# Fitting a nanobody to a DUF1488 protein

How do you grip a surface where greasy side chains lie among lysines and exposed backbone? A binder must cover the nonpolar patches without stranding the polar groups beside them. This nanobody faces that problem on a DUF1488 domain-containing protein from Gammaproteobacteria. Every structure and binding outcome here comes from computer prediction, and none is measured.

Target sequence: MNNEYRGMSVSAIKELVKNTDKNIVAIAKPYCGSFLQGQGYILNIVDGDQVFIVASYRSNMKLYKRADALLNDAHDMGLTSVRFDFEPNEN

Starting nanobody: QVQLVESGGGLVQAGGSLRLSCAASGSDFFLLAMGWYRQAPGKQRELVAVIDVNGDTKYADSVEGRSTISSDNAKNTVYLQLSSLKPEDTAVYYCNADVYDLARRGKFYEYWGQGTQVTVSS

Predicted starting complex, target first:
Amino acid sequence: MNNEYRGMSVSAIKELVKNTDKNIVAIAKPYCGSFLQGQGYILNIVDGDQVFIVASYRSNMKLYKRADALLNDAHDMGLTSVRFDFEPNEN
Amino acid sequence: QVQLVESGGGLVQAGGSLRLSCAASGSDFFLLAMGWYRQAPGKQRELVAVIDVNGDTKYADSVEGRSTISSDNAKNTVYLQLSSLKPEDTAVYYCNADVYDLARRGKFYEYWGQGTQVTVSS
Repeated sequence: MNNEYRGMSVSAIKELVKNTDKNIVAIAKPYCGSFLQGQGYILNIVDGDQVFIVASYRSNMKLYKRADALLNDAHDMGLTSVRFDFEPNEN
Repeated sequence: QVQLVESGGGLVQAGGSLRLSCAASGSDFFLLAMGWYRQAPGKQRELVAVIDVNGDTKYADSVEGRSTISSDNAKNTVYLQLSSLKPEDTAVYYCNADVYDLARRGKFYEYWGQGTQVTVSS
């Protein structure tokens, strides 16, 4: 198994970033769905072979409607950069 | 893969109500949004209602005030309550979902149900 996916809260990721010796890579994935006219984003935090999907208290995955909200969470986590991976939806 | 299973369609008299359900099933996925389109004979498919994972909703003007979309995120299920039904609401109703599918290399996919007939008689 190359990657293991798991939902994790902003506060838990903040502790991960604070306590890690390793490079943490933040990857934002823009999304444009068939229902929603505007774009959304999800945020993945990669720590080696593990991928953490940023979650909210309401769901196992936080959907950001604006990029600035995503960047605010990344800043709160103690991250210094975010990479945006633009991939089209599969049809 | 993700599969969508619709239920709750049928024949109803004008002024009546129906509750449509759509359940998503599969392994290793996250729902971003779920909702309903409809298509009446001779017309283009149109949005009816959608709810996203944050609980934000959008309704077509033609059903606003007469419809409520809700979700049970634990069951990956959305419900559409239609009330004050009119013959003009007669259509095939299609469930649709936007999905982040981990089983398919963590990519975004769109899935459709097969549709359920709603017929409103006078």

Residues are numbered sequentially along each chain, without an antibody numbering scheme. Mutations are always in the nanobody, and each round is compared with the baseline, the best design so far.

## Round 1. What do L32W in CDR1 and V50P in CDR2 do?

Predicted binding is much weaker. In the baseline, Leu32 lies against target Tyr31 and Met61, and Val50 against target Phe35. The variant has no reliable placement. Tryptophan may crowd its neighbors, or proline may distort the backbone.

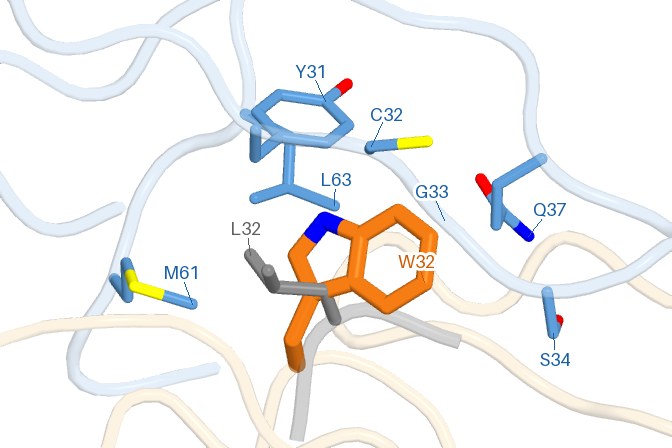
L32W near target Tyr31 and Met61, with the old side chain gray, the new one orange and target residues blue. Dashes in these pictures mark polar contacts in a single prediction; only those that persist from model to model count as bonds in the text.

## Round 2. How do V53T in CDR2 and F108I in CDR3 fare?

Predicted binding is about the same, so the baseline stays. Thr53 keeps valine's contact with target Leu63 and adds hydrogen bonds to target Asn60 and the Met61 backbone. Ile108 holds target Tyr31 but loses Lys29 and Ile42. A gain and a loss may be cancelling.

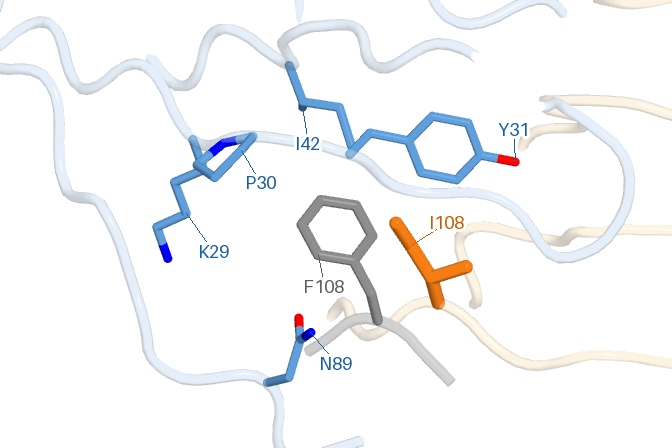
F108I beside target Lys29, Tyr31 and Ile42.

## Round 3. What about L32K in CDR1?

Predicted binding falls sharply. Leucine's fit against target Tyr31 and Met61 gives way to an uncertain pose. Burying lysine's charge between an aromatic ring and a methionine is probably costly.

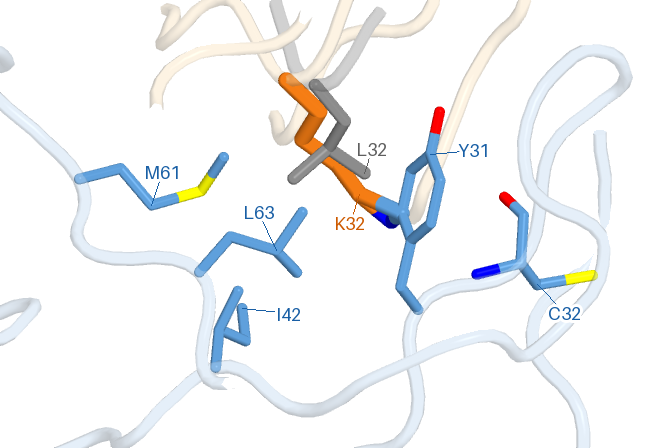
L32K near target Tyr31 and Met61.

## Round 4. What follows from D98S in CDR3?

The variant is predicted to bind far more weakly. Asp98 rests on target Tyr31 and Gly33 and hydrogen-bonds to the target's Ser34 backbone, whereas the serine version docks nowhere convincingly. Serine, shorter and uncharged, may be unable to replace that bond.

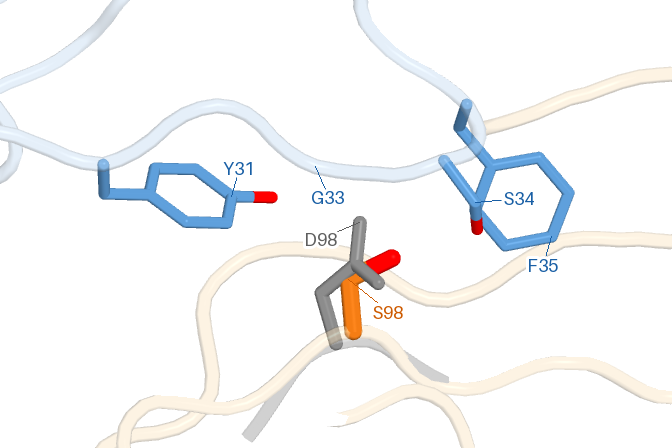
D98S, overlaid on the earlier pose, near target Tyr31, Gly33 and Ser34.

## Round 5. How does Y109W in CDR3 compare?

Predicted binding is stronger, and Y109W enters the baseline. Tyr109 leans on target Glu90, yet Trp109 has no lasting target contact. Elsewhere, the nanobody's Arg105 backbone gains a hydrogen bond to target Tyr5, and its Lys107 reaches target Asn89. The larger ring may act indirectly, by shaping CDR3.

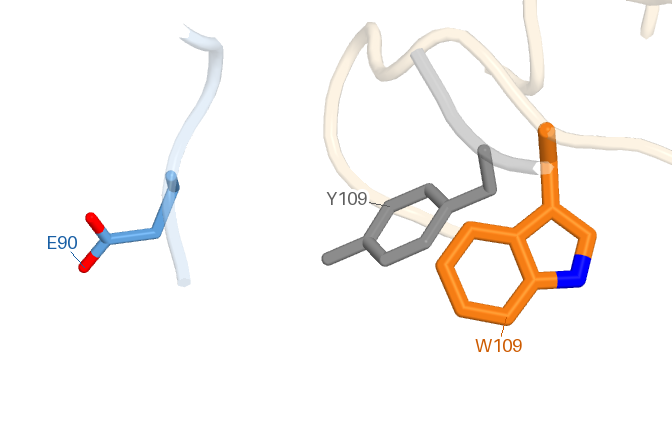
Y109W with target Glu90.

## Round 6. What happens with L31P in CDR1 and D52E in CDR2?

The pair makes predicted binding much weaker. Position 31 only grazes target Met61 either way. Glu52 keeps aspartate's salt bridge to target Lys65 and its contact with Leu36, but leaves Leu63, and the previous round's new CDR3 contacts vanish. The longer acid may fit poorly, or proline may strain CDR1.

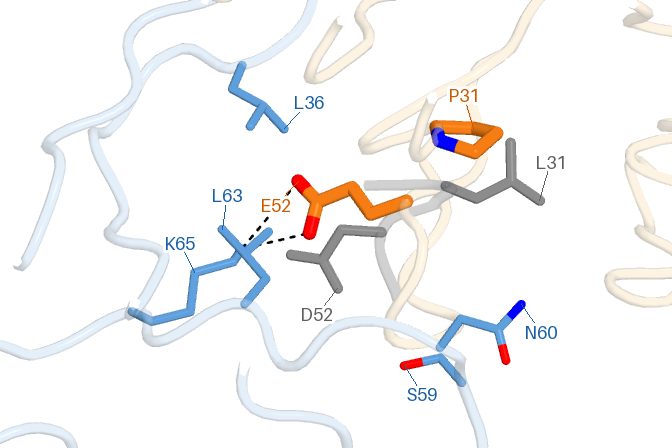
D52E and L31P with target Leu36, Asn60, Leu63 and Lys65.

## Round 7. Where do F30L in CDR1 and F108M in CDR3 lead?

They lead to weaker predicted binding. Phe30 spans target Gly7, Ile53, Ser59 and Met61, while leucine reaches only Met61. Met108 keeps most of phenylalanine's partners but drops target Cys32. Both changes remove a flat ring, and either could be responsible.

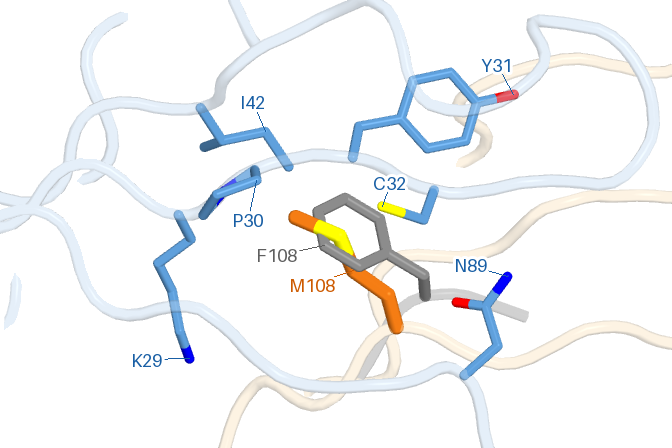
F108M among target Lys29, Tyr31, Cys32 and Ile42.

## Round 8. What does F108I in CDR3 do alone?

Predicted binding weakens. Phe108 covers target Lys29 through Cys32 as well as Ile42, whereas isoleucine meets only target Tyr31 and Asn89. The nanobody's Tyr100 also loses its hydrogen bond to target Lys29. A short, branched side chain seems unable to cover this patch, so V53T may have masked the cost in round 2.

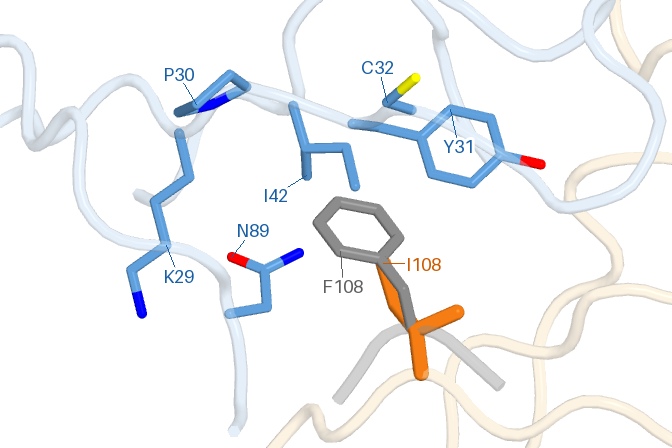
F108I with target Lys29, Tyr31, Ile42 and Asn89.

## Round 9. How about F30L in CDR1 with N54K in CDR2?

Binding is predicted to be far weaker. No dependable pose replaces the one in which Phe30 covers target Ile53 and Met61 and Asn54 bonds to the target's Leu63 backbone. Besides the lost ring, a positive charge near target Lys65 may be to blame.

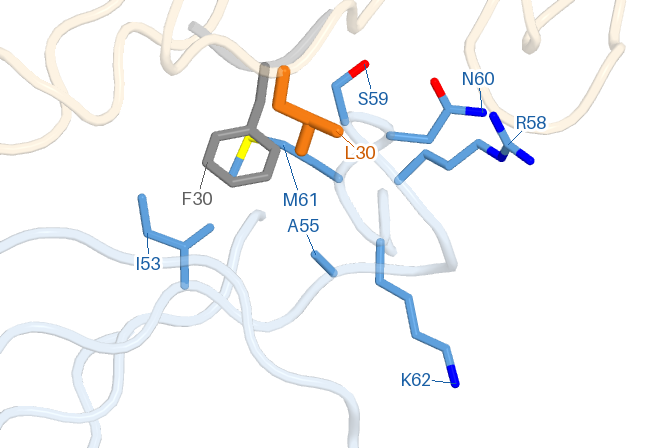
F30L, overlaid on the earlier pose, near target Ile53, Ser59 and Met61.

## Round 10. What comes of R105K and K107R in CDR3?

Predicted binding hardly changes, and neither mutation is kept. Position 105 bonds to target Tyr5 through its backbone, which lysine supplies equally well. Arg107 gives up lysine's hold on target Asn89 and Glu90, merely brushing the latter, which suggests those contacts contribute little.

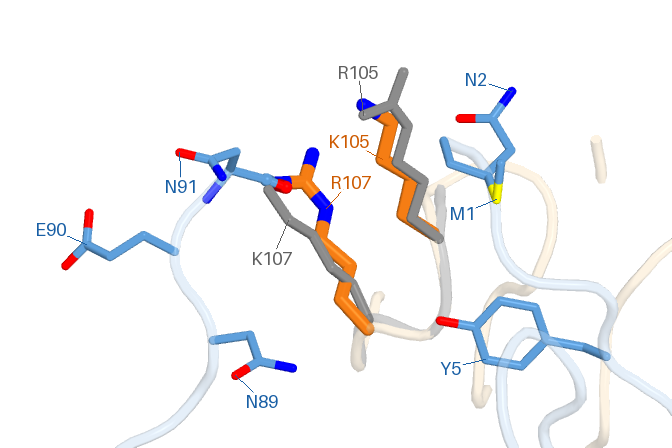
K107R and R105K near target Tyr5, Asn89 and Glu90.

## Round 11. What is the effect of L102F and G106H in CDR3?

Weaker binding is predicted. Phe102 still touches target Ile53 but trades leucine's contact with target Tyr5 for Arg6. His106 makes a backbone hydrogen bond to target Lys29, which glycine only skims. The nanobody's Arg105 loses its bond to target Tyr5, so the added bulk may displace the loop.

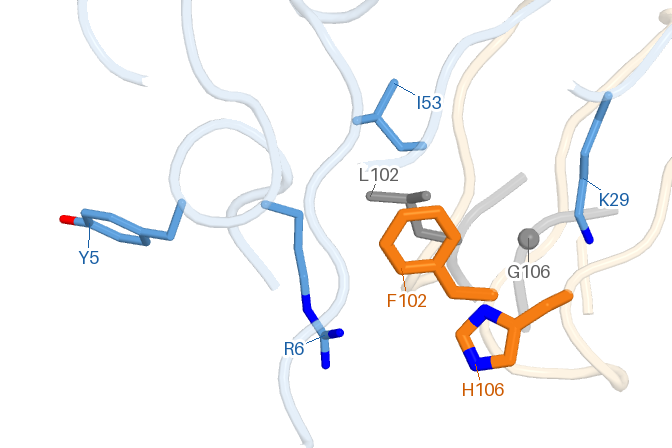
L102F and G106H with target Tyr5, Arg6, Lys29 and Ile53.

## Round 12. How do M34W in CDR1 and D52Y in CDR2 turn out?

Predicted binding drops steeply. Met34 scarcely reaches target Phe35, while Asp52 pairs with target Lys65. With both rings in place, the pose is unresolved. Tyrosine cannot form that salt bridge, and tryptophan may disturb the nanobody's core.

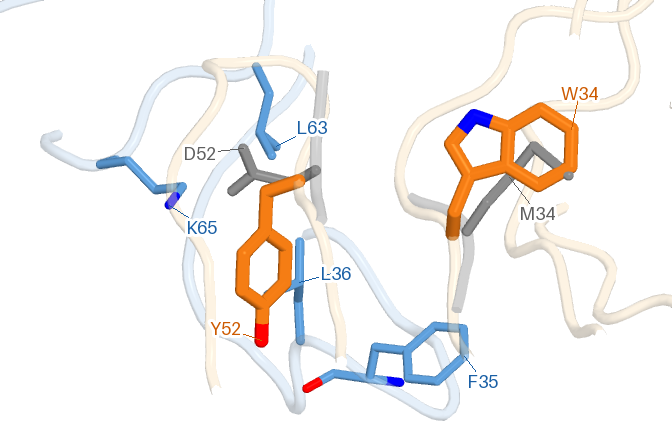
D52Y and M34W, overlaid on the earlier pose, near target Phe35, Leu63 and Lys65.

## Round 13. What results from V50G in CDR2 and L102I in CDR3?

Predicted binding strengthens, and both join the baseline. Gly50 largely surrenders valine's contact with target Phe35, but the nanobody's Lys58 now lies against that ring. Ile102 keeps target Tyr5 and releases target Ile53. Removing valine may give Phe35 room to settle, though neither mutation is tested alone.

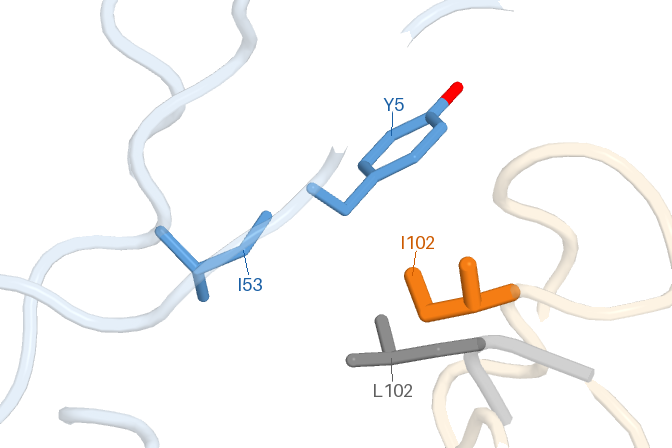
L102I beside target Tyr5 and Ile53.

## Round 14. What do D56Y in CDR2 and F108Y in CDR3 bring?

They bring much weaker predicted binding. Tyr56 touches target Lys65 but forfeits aspartate's salt bridge. Tyr108 gains hydrogen bonds to target Asn89 and the Cys32 backbone while leaving target Lys29, Pro30 and Ile42. The new bonds apparently fail to repay the lost packing and charge pairing.

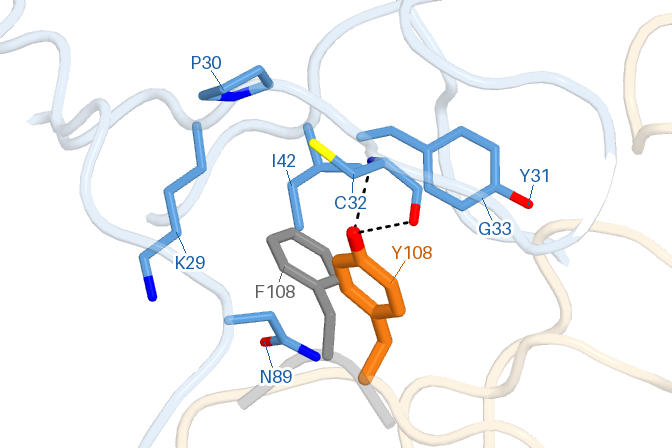
F108Y among target Lys29, Cys32, Ile42 and Asn89.

## Round 15. What does N54D in CDR2 change?

Predicted binding stays level, and the baseline keeps Asn54. Asparagine's hydrogen bonds with target Arg58 and the Leu63 backbone give way to salt bridges with target Arg58 and Lys65. The exchange may be even because charged groups pay more to shed water.

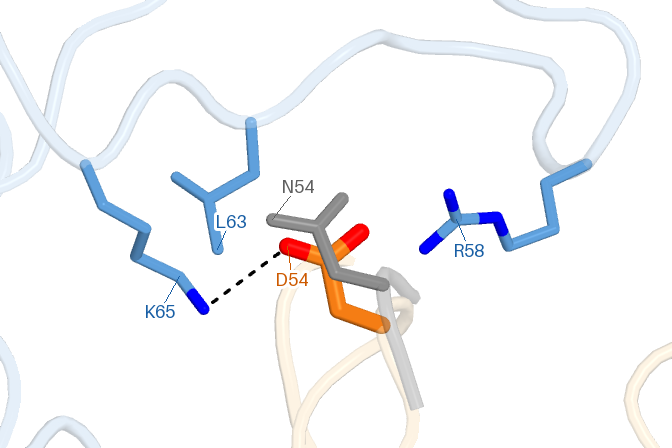
N54D with target Arg58, Leu63 and Lys65.

## Round 16. How do G50N and N54T in CDR2 perform?

Predicted binding is far weaker. Asn50 presses on target Phe35, the nanobody's Lys58 loses that ring, and the pose moves. Thr54 touches target Leu63 without asparagine's hydrogen bonds. Refilling the space at 50 or losing the bonds at 54 could explain the decline.

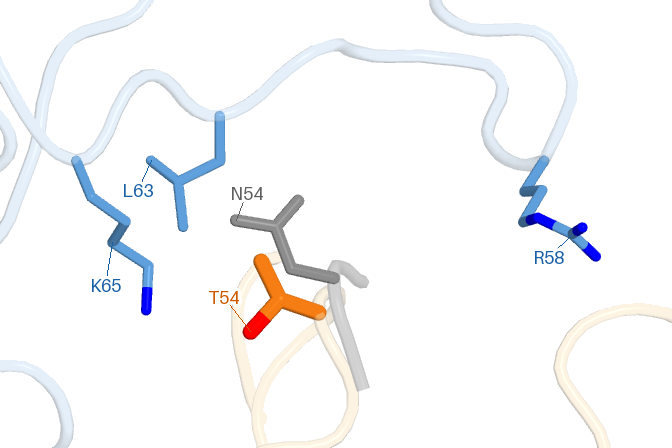
N54T with target Arg58, Leu63 and Lys65.

## Round 17. What happens when L31P in CDR1 accompanies Y100F in CDR3?

The prediction is weaker binding. Position 31 again only grazes target Met61. Phe100 retains tyrosine's packing and adds target Tyr5, but without a hydroxyl it cannot hydrogen-bond to target Lys29 and Asn44. That loss is a plausible cause, though proline may contribute.

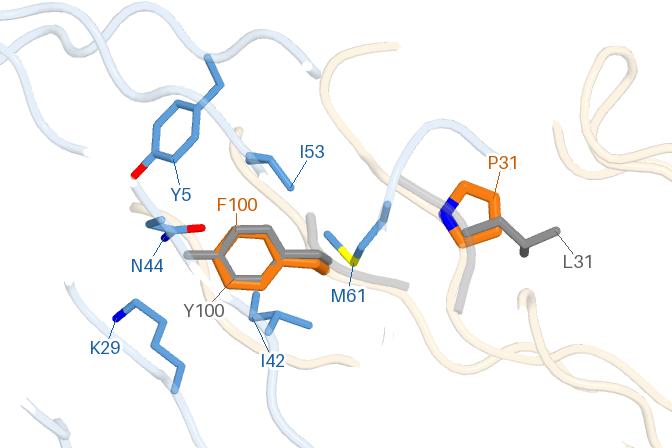
Y100F and L31P with target Lys29, Ile42, Asn44 and Met61.

## Round 18. How does D98G in CDR3 fare?

It weakens predicted binding. Asp98 hydrogen-bonds to target Tyr31 and the Ser34 backbone, while glycine hardly reaches Tyr31. The nanobody's Glu110 picks up a bond to that backbone, perhaps softening the loss. As with serine, the missing carboxylate is the likely problem.

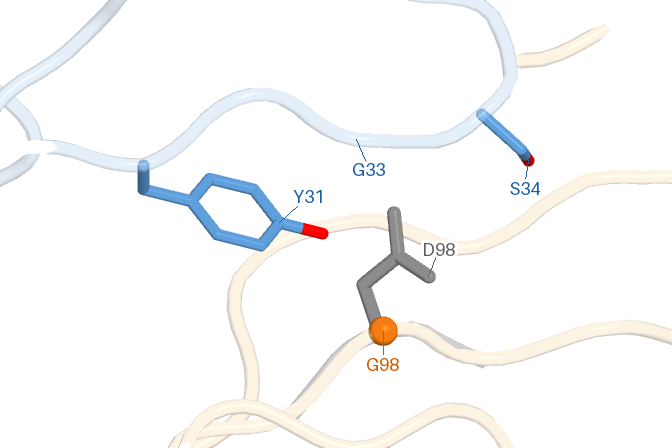
D98G near target Tyr31, Gly33 and Ser34.

## Round 19. What do F30Y in CDR1 and V53I in CDR2 do?

Predicted binding is stronger, and both are kept. Tyr30 stays on target Ile53 and Met61, leaves Asn60, and hydrogen-bonds to the target's Gly7 backbone. The nanobody's Ile53 keeps valine's contact with target Leu63 but loses Ser59. The new hydroxyl may anchor the ring, or isoleucine may pack better.

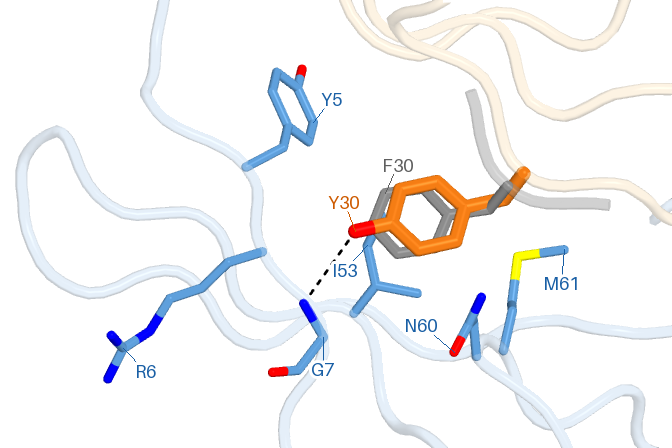
F30Y with target Gly7, Ile53 and Met61.

## What this target asks of a binder

The best design carries F30Y, V50G, V53I, L102I and Y109W. It has a confidently modelled interface and much stronger predicted binding than the start.

Final nanobody: QVQLVESGGGLVQAGGSLRLSCAASGSDFYLLAMGWYRQAPGKQRELVAGIDINGDTKYADSVEGRSTISSDNAKNTVYLQLSSLKPEDTAVYYCNADVYDIARRGKFWEYWGQGTQVTVSS

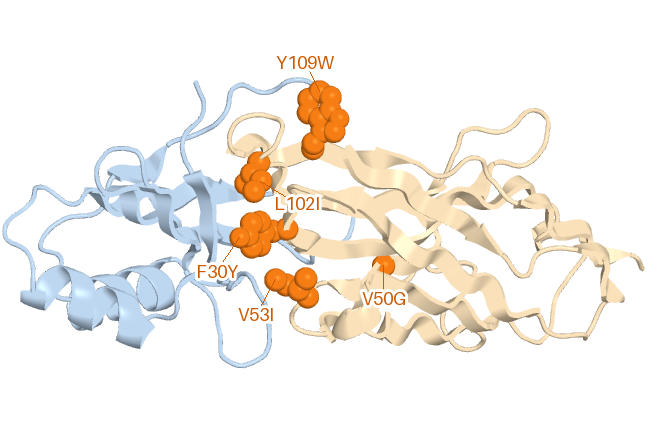
The final complex, with the target pale blue, the nanobody pale orange and the changed side chains as orange spheres.

The predictions favor nanobody aromatics over the target's strands. Phe108 covers target Lys29, Pro30, Tyr31 and Ile42, while Tyr100 and Tyr30 combine packing around target Ile53 and Met61 with hydrogen bonds. Between target Tyr31 and Met61, they favor the nanobody's nonpolar Leu32, with Asp98 bonding to Tyr31 nearby.

Around target Phe35, the favored design leaves room at nanobody position 50 and surrounds the ring with Tyr37, Leu47, Lys58 and Asn96. It meets target Lys65 with aspartates at 52 and 56, and accepts asparagine or aspartate at 54. Aliphatic side chains at 53 and 102 rest on target Leu63 and Tyr5, and Trp109 seems to help indirectly.

The clearest things to avoid, according to the predictions, are lysine at nanobody position 32, removing the acid at 98, and isoleucine at 108. Proline at 31 or 50, leucine at 30, and tyrosine at 52 or 56 also merit caution, although each is tried only alongside another mutation.